# Tuning a minibinder against an ABM domain-containing protein

The binder covers a mostly helical surface of its target, an ABM domain-containing protein from Gammaproteobacteria. Two stretches of the target chain meet there, presenting a mix of nonpolar, aromatic and charged side chains.

Target sequence: MYGFILHAHTRPERAEAFEQLFRAYVEPSRAEPGCVQYHMLRDAADPSQFIFFEVWASREAFAEHTALPHMRAFSERRMDYLQRDFEIREIEMLSA

Starting design, a minibinder of 82 residues: RPLSPSERRERRLRSALRRFLRAALRENRDDGEARAAIRDLLRRLDSGEGSDAARIFSSILMMLRRFGLDSSAFVDAYEDAL

Predicted complex (target, then binder):
Amino acid sequence: MYGFILHAHTRPERAEAFEQLFRAYVEPSRAEPGCVQYHMLRDAADPSQFIFFEVWASREAFAEHTALPHMRAFSERRMDYLQRDFEIREIEMLSA
Amino acid sequence: RPLSPSERRERRLRSALRRFLRAALRENRDDGEARAAIRDLLRRLDSGEGSDAARIFSSILMMLRRFGLDSSAFVDAYEDAL
């Protein structure tokens, strides 16, 4: 299992575009064979701050996810949406 | 009355999706299964729910993967319209 919390600090003027894009990616991501958990969250007070809680079957499964054409396309443009690059914190699942 | 920024974005996105789906029909003239899927997605675009662009985009992405079709240009066009 490879799990993490990802923080996306979007530019305020691109927050709605980022949300629109990633709302569309939730179901395709959950449909990937290696996806165990995928949750898109937004800070309740700051609409420009997004959080992703993700668990993948392995680091290799996550690598396959990031290699998908739509993920690579996003990666090439990501700083058009973000104030700074993603912050990723690896986590350990302590409960089911 | 003027459209909000989010309403203008929704209109741009739906227009991009419709244009893509019509091009896909032209490119898949003899594939009945693909054509049926594309026509269903066009019907969903025309259904009257103005906030559905993200769901239709998601469905198109999964259709392209199902039929082994390249998604790169589709995704670029959608991001350009955001």

The binder faces this surface with helices 1, 3 and 4 and its C-terminal tail. Each round mutates the baseline, meaning the best design so far, and compares the result with it. Every verdict on binding comes from a prediction about the interface, and the structures too are computed rather than measured.

## Round 1: E79M

Binder E79, on helix 4, lies against target L21 and R77 and hydrogen-bonds to Y81.

The predicted effect of E79M is positive, and it joins the baseline. Methionine gives up the hydrogen bond but adds contact with target A73 and F74. Nearby, binder V75 reaches target A73, and binder Y78 packs against and hydrogen-bonds to target Q20. This largely nonpolar pocket probably suits a flexible hydrophobic chain better than a carboxylate, which is costly to strip of water.

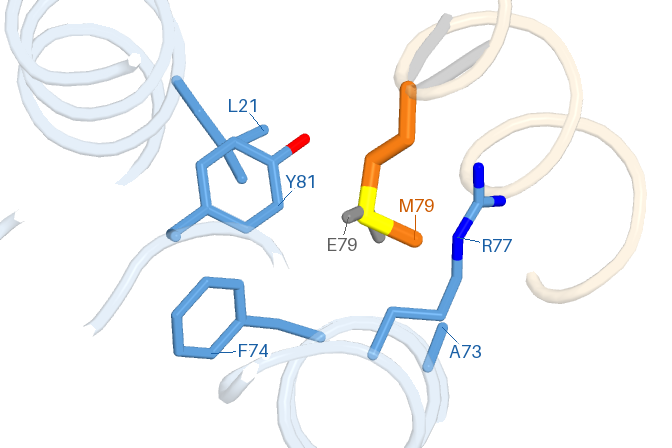
E79M near target L21, A73, F74, R77 and Y81, with the old side chain in gray, the new one in orange and target residues in blue. These views use one predicted model apiece and draw its polar contacts as dashes; some don't hold up in repeat predictions, and the text doesn't count them.

## Round 2: D76Q

Binder D76, also on helix 4, holds target R77 through a salt bridge and a backbone hydrogen bond.

With D76Q, the predicted effect is neutral, so aspartate stays. Glutamine keeps the backbone bond and replaces the salt bridge with hydrogen bonds to target E76 and R77. The exchange appears to be an even one.

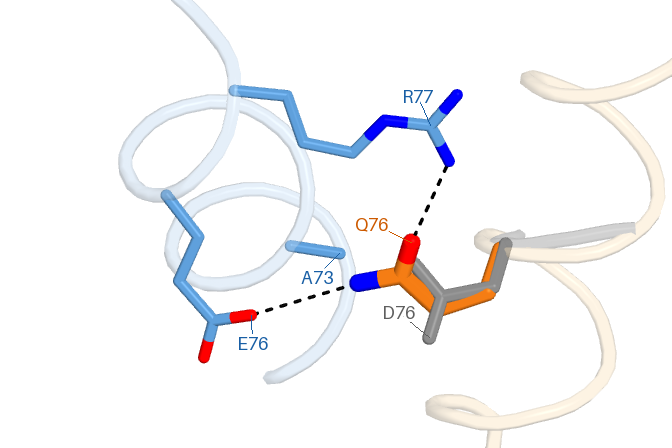
D76Q beside target A73, E76 and R77.

## Round 3: M62L

On helix 3, binder M62 rests against target E27 and P28.

M62L has a negligible predicted effect and is set aside. Leucine touches the same residues, suggesting that either medium-sized hydrophobic side chain can cover this spot.

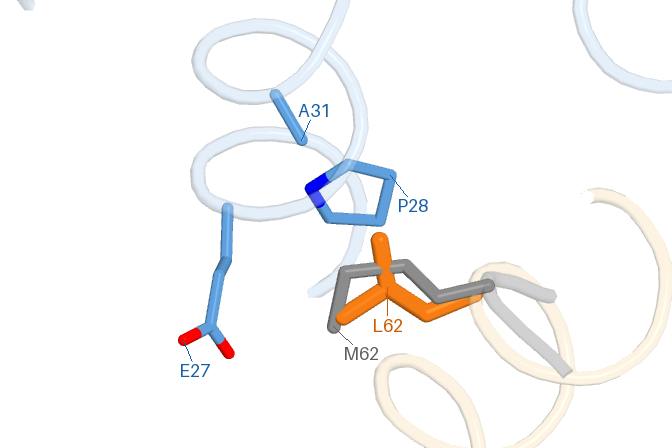
M62L with target E27, P28 and A31.

## Round 4: L61V and Y78H

Binder L61, on helix 3, nestles among target Y25, P28 and H70. Binder Y78, on helix 4, contacts target L21 and Q20, with a hydrogen bond to the latter.

Together, the mutations have a strongly negative predicted effect and are dropped. The complex cannot be modelled reliably, so the new contacts are unknown. Both replacements are smaller and may leave the interface underfilled, but their contributions cannot be separated.

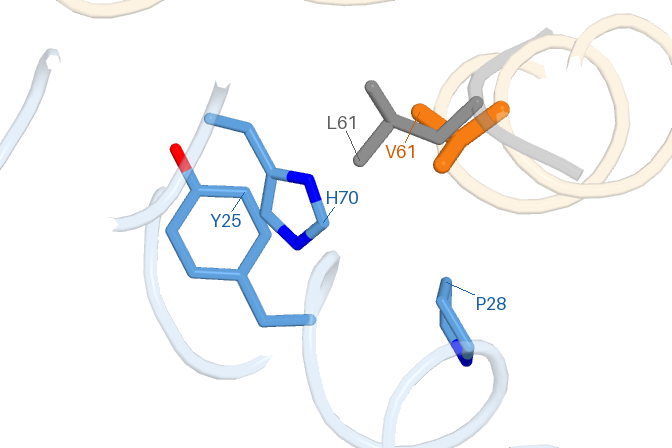
L61V with target Y25, P28 and H70.

## Round 5: L13I

Binder L13, on helix 1, leans on target Q20.

The predicted effect of switching to isoleucine is negative, and leucine remains. I13 only grazes Q20, and binder Y78 loses both its packing and its hydrogen bond with that residue. Although the isomers are equal in size, the change in shape seems to loosen the arrangement around Q20.

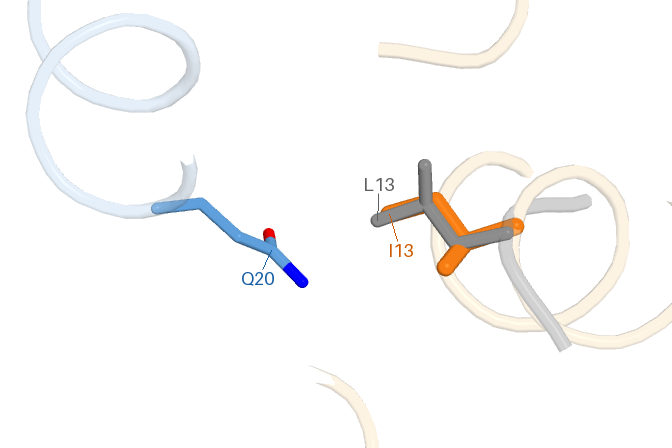
L13I next to target Q20.

## Round 6: S58I

Binder S58, on helix 3, hydrogen-bonds to the backbone of target A24 and touches P28.

For S58I the predicted effect is negative, leaving the baseline as it is. Isoleucine packs against target A24, Y25 and P28 but cannot make the serine's hydrogen bond. Helix 1 picks up new contacts, yet binder L13, F57 and L61 lose their packing with target Q20, A24 and Y25, respectively, and binder D76 approaches the like-charged target E76. The added bulk probably shifts the binder out of its close fit.

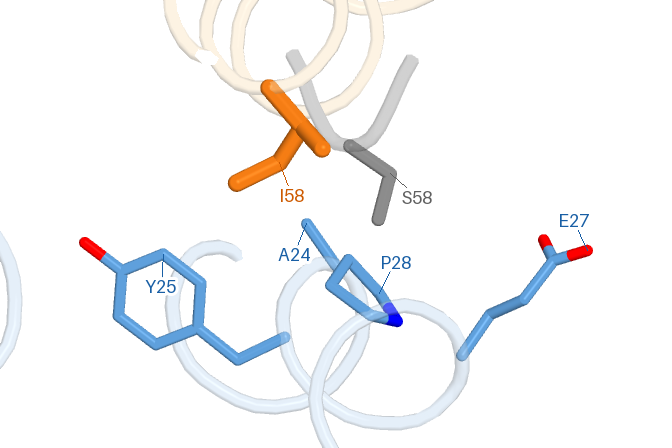
S58I with target A24, Y25, E27 and P28.

## Round 7: D76Q, M79Q and L82M

Binder D76 pairs with target R77, and binder M79 fills the pocket of target L21, A73, F74 and R77. The binder's terminal L82 covers target A17, Q20, L21 and Y81.

This combination is rejected, with a large negative predicted effect. Q76 makes only glancing contact, Q79 loses target F74 and R77, and M82 loses target Y81. Binder Y78 also stops packing against target Q20. Since D76Q alone is neutral, suspicion falls on the other mutations, particularly the polar amide in a nonpolar pocket, though neither is tested alone.

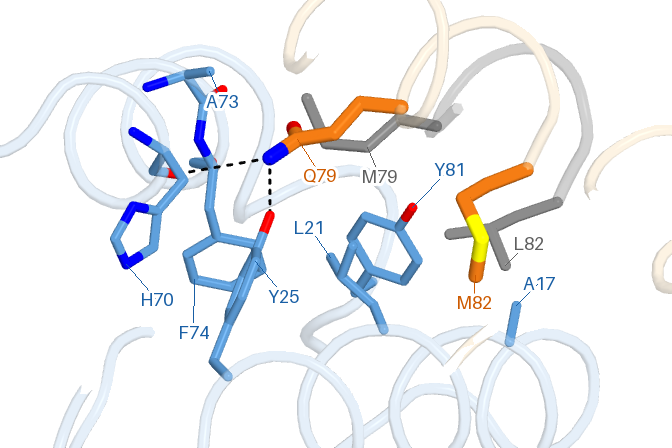
M79Q and L82M among target A17, L21, A73, F74 and Y81.

## Round 8: L61I and R66K

Both mutations lie on helix 3. Binder L61 contacts target Y25, P28 and H70, while binder R66 has no lasting partner on the target.

Here the predicted effect is positive, and both are carried forward. I61 keeps P28 and H70 but loses Y25, and K66 still has no stable contact. The contacts do not explain the gain, and neither mutation can be credited individually.

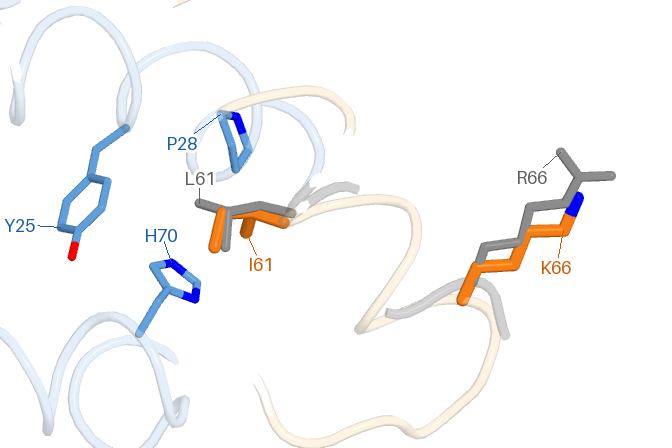
L61I and R66K, with target Y25, P28 and H70.

## Round 9: D80E and L82T

Binder D80, on helix 4, forms a salt bridge with target R77. Binder L82 now lies against target A17, Q20 and Y81.

A negative predicted effect rules this pair out. E80 finds no steady partner, and T82 trades the leucine's packing for a backbone hydrogen bond with target R14. Binder D76 lets go of target R77 too. Some packing is gained along helices 1 and 3, but apparently too little to offset the lost salt bridges and hydrophobic cover.

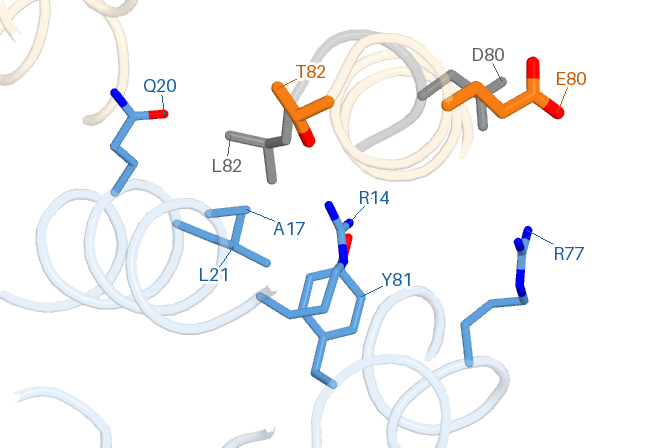
L82T and D80E with target R14, A17, Q20, L21, R77 and Y81.

## Round 10: S71W

Binder S71, early in helix 4, hydrogen-bonds to the backbone of target H70.

Tryptophan's predicted effect is negative, so serine is retained. W71 spreads over target L68, P69 and H70 and makes its own hydrogen bond to H70, but the bond to the backbone disappears. Despite gains elsewhere, binder V75 loses target A73 and binder L82 loses target Y81. The large ring may unseat helix 4, showing that extra contact need not mean a better fit.

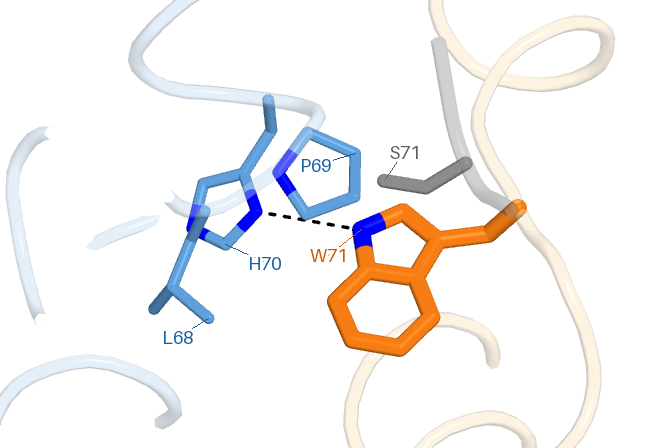
S71W against target L68, P69 and H70.

## Round 11: L13T, A54E and M62L

Binder L13 leans on target Q20. On helix 3, binder A54 only brushes target Q20 and A24, and binder M62 covers target E27 and P28.

The predicted effect is positive, and all three mutations enter the baseline. T13 hydrogen-bonds to Q20, E54 extends along target R23 and A24, and L62 keeps the methionine's partners. Binder R65 gains a hydrogen bond to the backbone of target P28, while binder L82 swaps target Y81 for L21.

Because M62L alone is neutral, the gain more likely involves T13 or E54. Threonine is branched like the isoleucine of round 5, but its hydroxyl gives the amide of Q20 a polar partner.

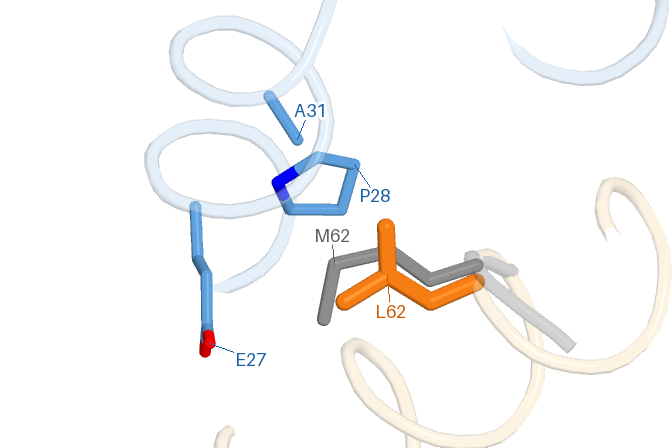
M62L with target E27, P28 and A31.

## Round 12: S71D

Binder S71 still hydrogen-bonds to the backbone of target H70.

Aspartate leaves the prediction essentially unchanged and is not adopted. D71 preserves that bond and adds packing and further hydrogen bonding with H70, while binder E54 forms a salt bridge with target R23. Compared with the tryptophan result, this suggests that a small polar residue able to reach the backbone is sufficient.

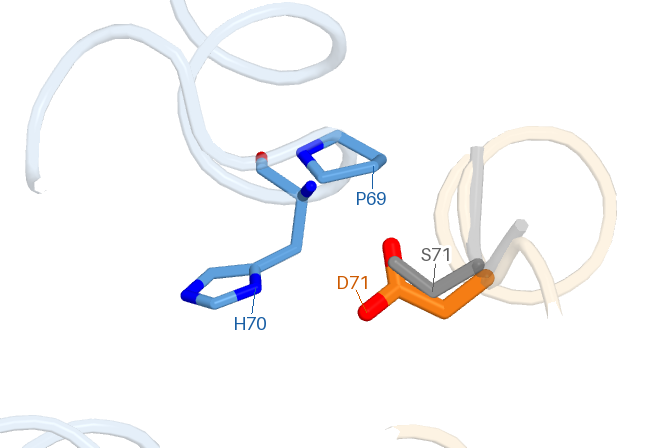
S71D beside target P69 and H70.

## Round 13: L41I and R65Q

Binder L41, on helix 2, has no regular contact with the target. Binder R65, on helix 3, hydrogen-bonds to the backbone of target P28.

The pair is neutral in its predicted effect, and the baseline stands. I41 likewise has no partner, and Q65 merely skims target P28, E32, L68 and H70. The arginine's hydrogen bond therefore appears dispensable.

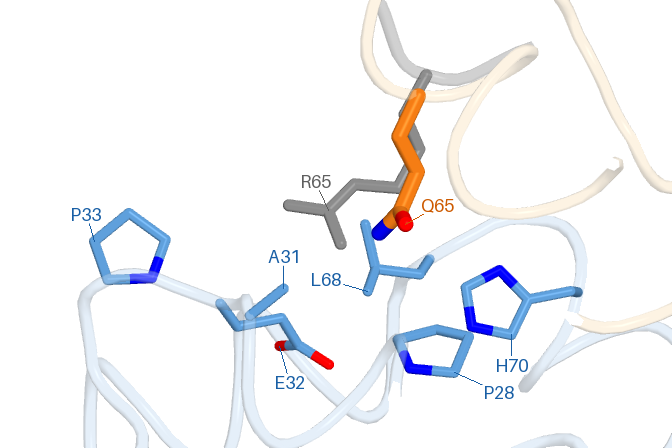
R65Q near target P28, E32, L68 and H70.

## Round 14: R9E, L62K and M79E

Binder R9, on helix 1, forms a salt bridge with target E16, touches A17 and hydrogen-bonds to Q20. Binder L62 covers target E27 and P28, and binder M79 occupies the pocket by target L21 and F74.

The predicted effect is sharply negative, and the mutations are discarded. No dependable binding pose emerges. Plausibly, E9 repels target E16, while the other mutations put charges on nonpolar surfaces. M79E undoes the gain of round 1, but the starting design docks with glutamate there, so it is unlikely to be the whole explanation.

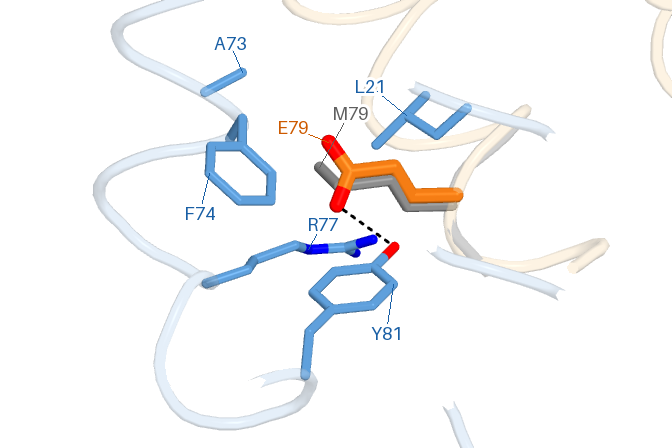
M79E with target L21, A73, F74, R77 and Y81.

## Round 15: R55N

Binder R55 sits on helix 3 without a persistent target contact.

R55N has no appreciable predicted effect, so arginine stays. Asparagine does not engage the target either, consistent with a position outside the interface.

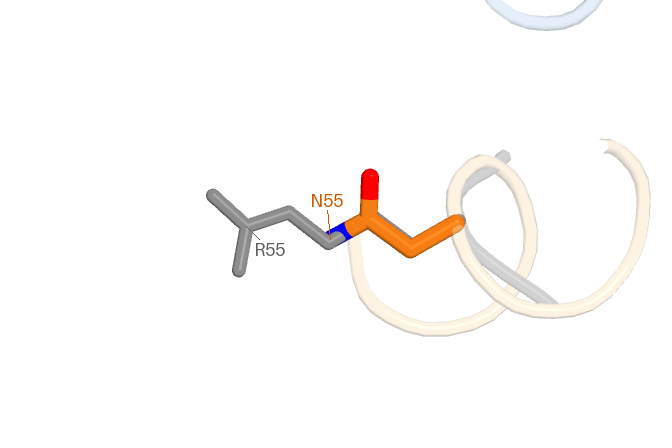
R55N, with no target residue close enough to be drawn.

## Round 16: S72A, D80E and L82E

Binder S72, on helix 4, lightly touches target P69 and A73. Binder D80 pairs with target R77, and binder L82 covers target A17, Q20 and L21.

These mutations produce a strongly negative predicted effect and are not kept. A72 packs against P69 and E80 maintains the salt bridge, but E82 retains only A17. Contacts along helix 3 also reshuffle. As in round 9, lost hydrophobic cover at position 82 is a likely cause, although both variants include D80E.

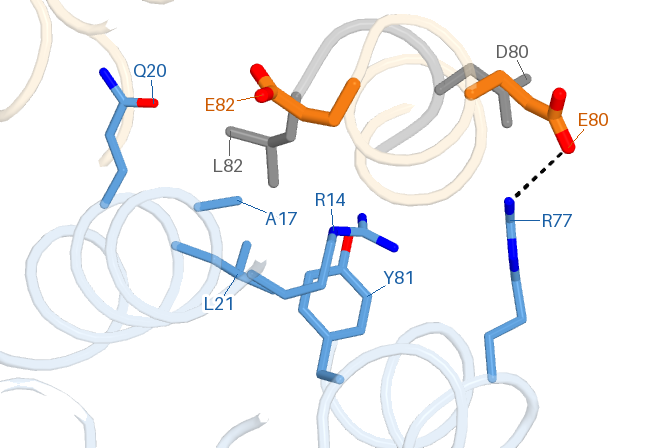
L82E and D80E with target R14, A17, Q20, L21, R77 and Y81.

## Round 17: F20T and R65M

Binder F20, on helix 1, has no sustained contact with the target, while binder R65 bonds to the backbone of target P28.

The predicted effect is negative by a wide margin, and the baseline holds. The variant cannot be placed on the target with confidence. Since the R65 hydrogen bond seems expendable in round 13, one possibility is that F20T removes support from the binder's own fold. A contribution from R65M cannot be excluded.

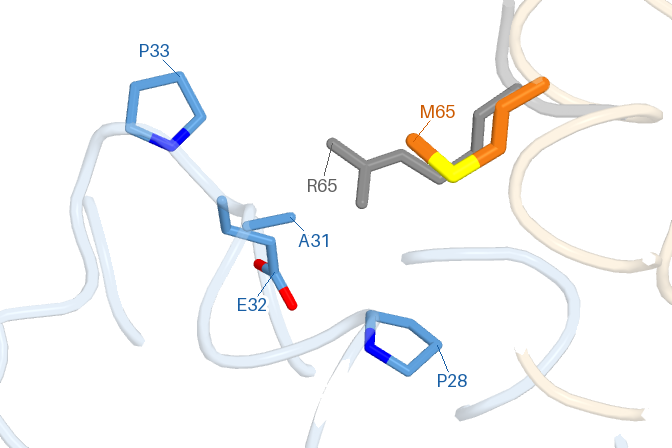
R65M laid onto the baseline's pose, near target P28, A31, E32 and P33.

## What this target wants from a binder

The best design is the baseline from round 11, carrying L13T, A54E, I61 in place of L61, M62L, R66K and E79M. It is predicted to bind far better than the starting design, with a confidently modelled interface.

Final design: RPLSPSERRERRTRSALRRFLRAALRENRDDGEARAAIRDLLRRLDSGEGSDAERIFSSIILMLRKFGLDSSAFVDAYMDAL

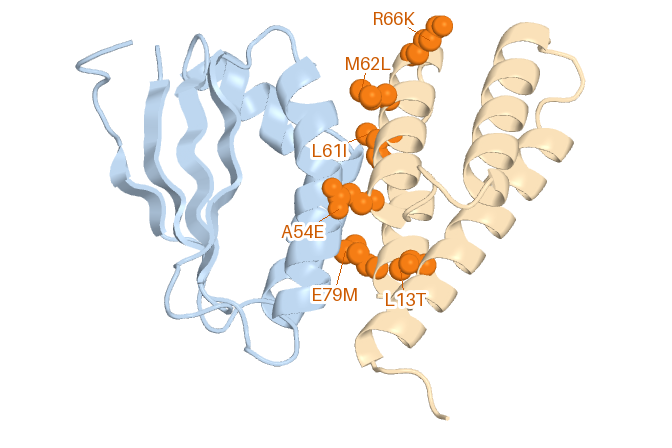
The final complex, with the target in pale blue, the binder in pale orange and the side chains that differ from the start as orange spheres.

The predictions favor hydrophobic side chains over the target's nonpolar patches. The clearest case is binder M79 in the pocket of target L21, A73, F74 and R77, flanked by binder V75, Y78 and L82. On helix 3, binder F57 covers target L21, A24 and Y25, binder I61 meets target P28 and H70, and leucine or methionine serves at position 62.

Small polar residues are favored at binder positions 58 and 71, where they reach the backbones of target A24 and H70. Around the edge, binder R9 pairs with target E16, binder T13 and Y78 hydrogen-bond to target Q20, and binder E54 lies along target R23 and A24. Binder D76 and D80 pair with target R77, although glutamine can stand in at 76.

The predictions argue against bulky residues at binder positions 58 and 71, isoleucine at 13 and glutamate at 79. Evidence from combined mutations also cautions against a polar residue at 79 or 82, reversing the charge at 9, shrinking both 61 and 78, and removing a large hydrophobic residue such as binder F20 just because it has no steady contact with the target.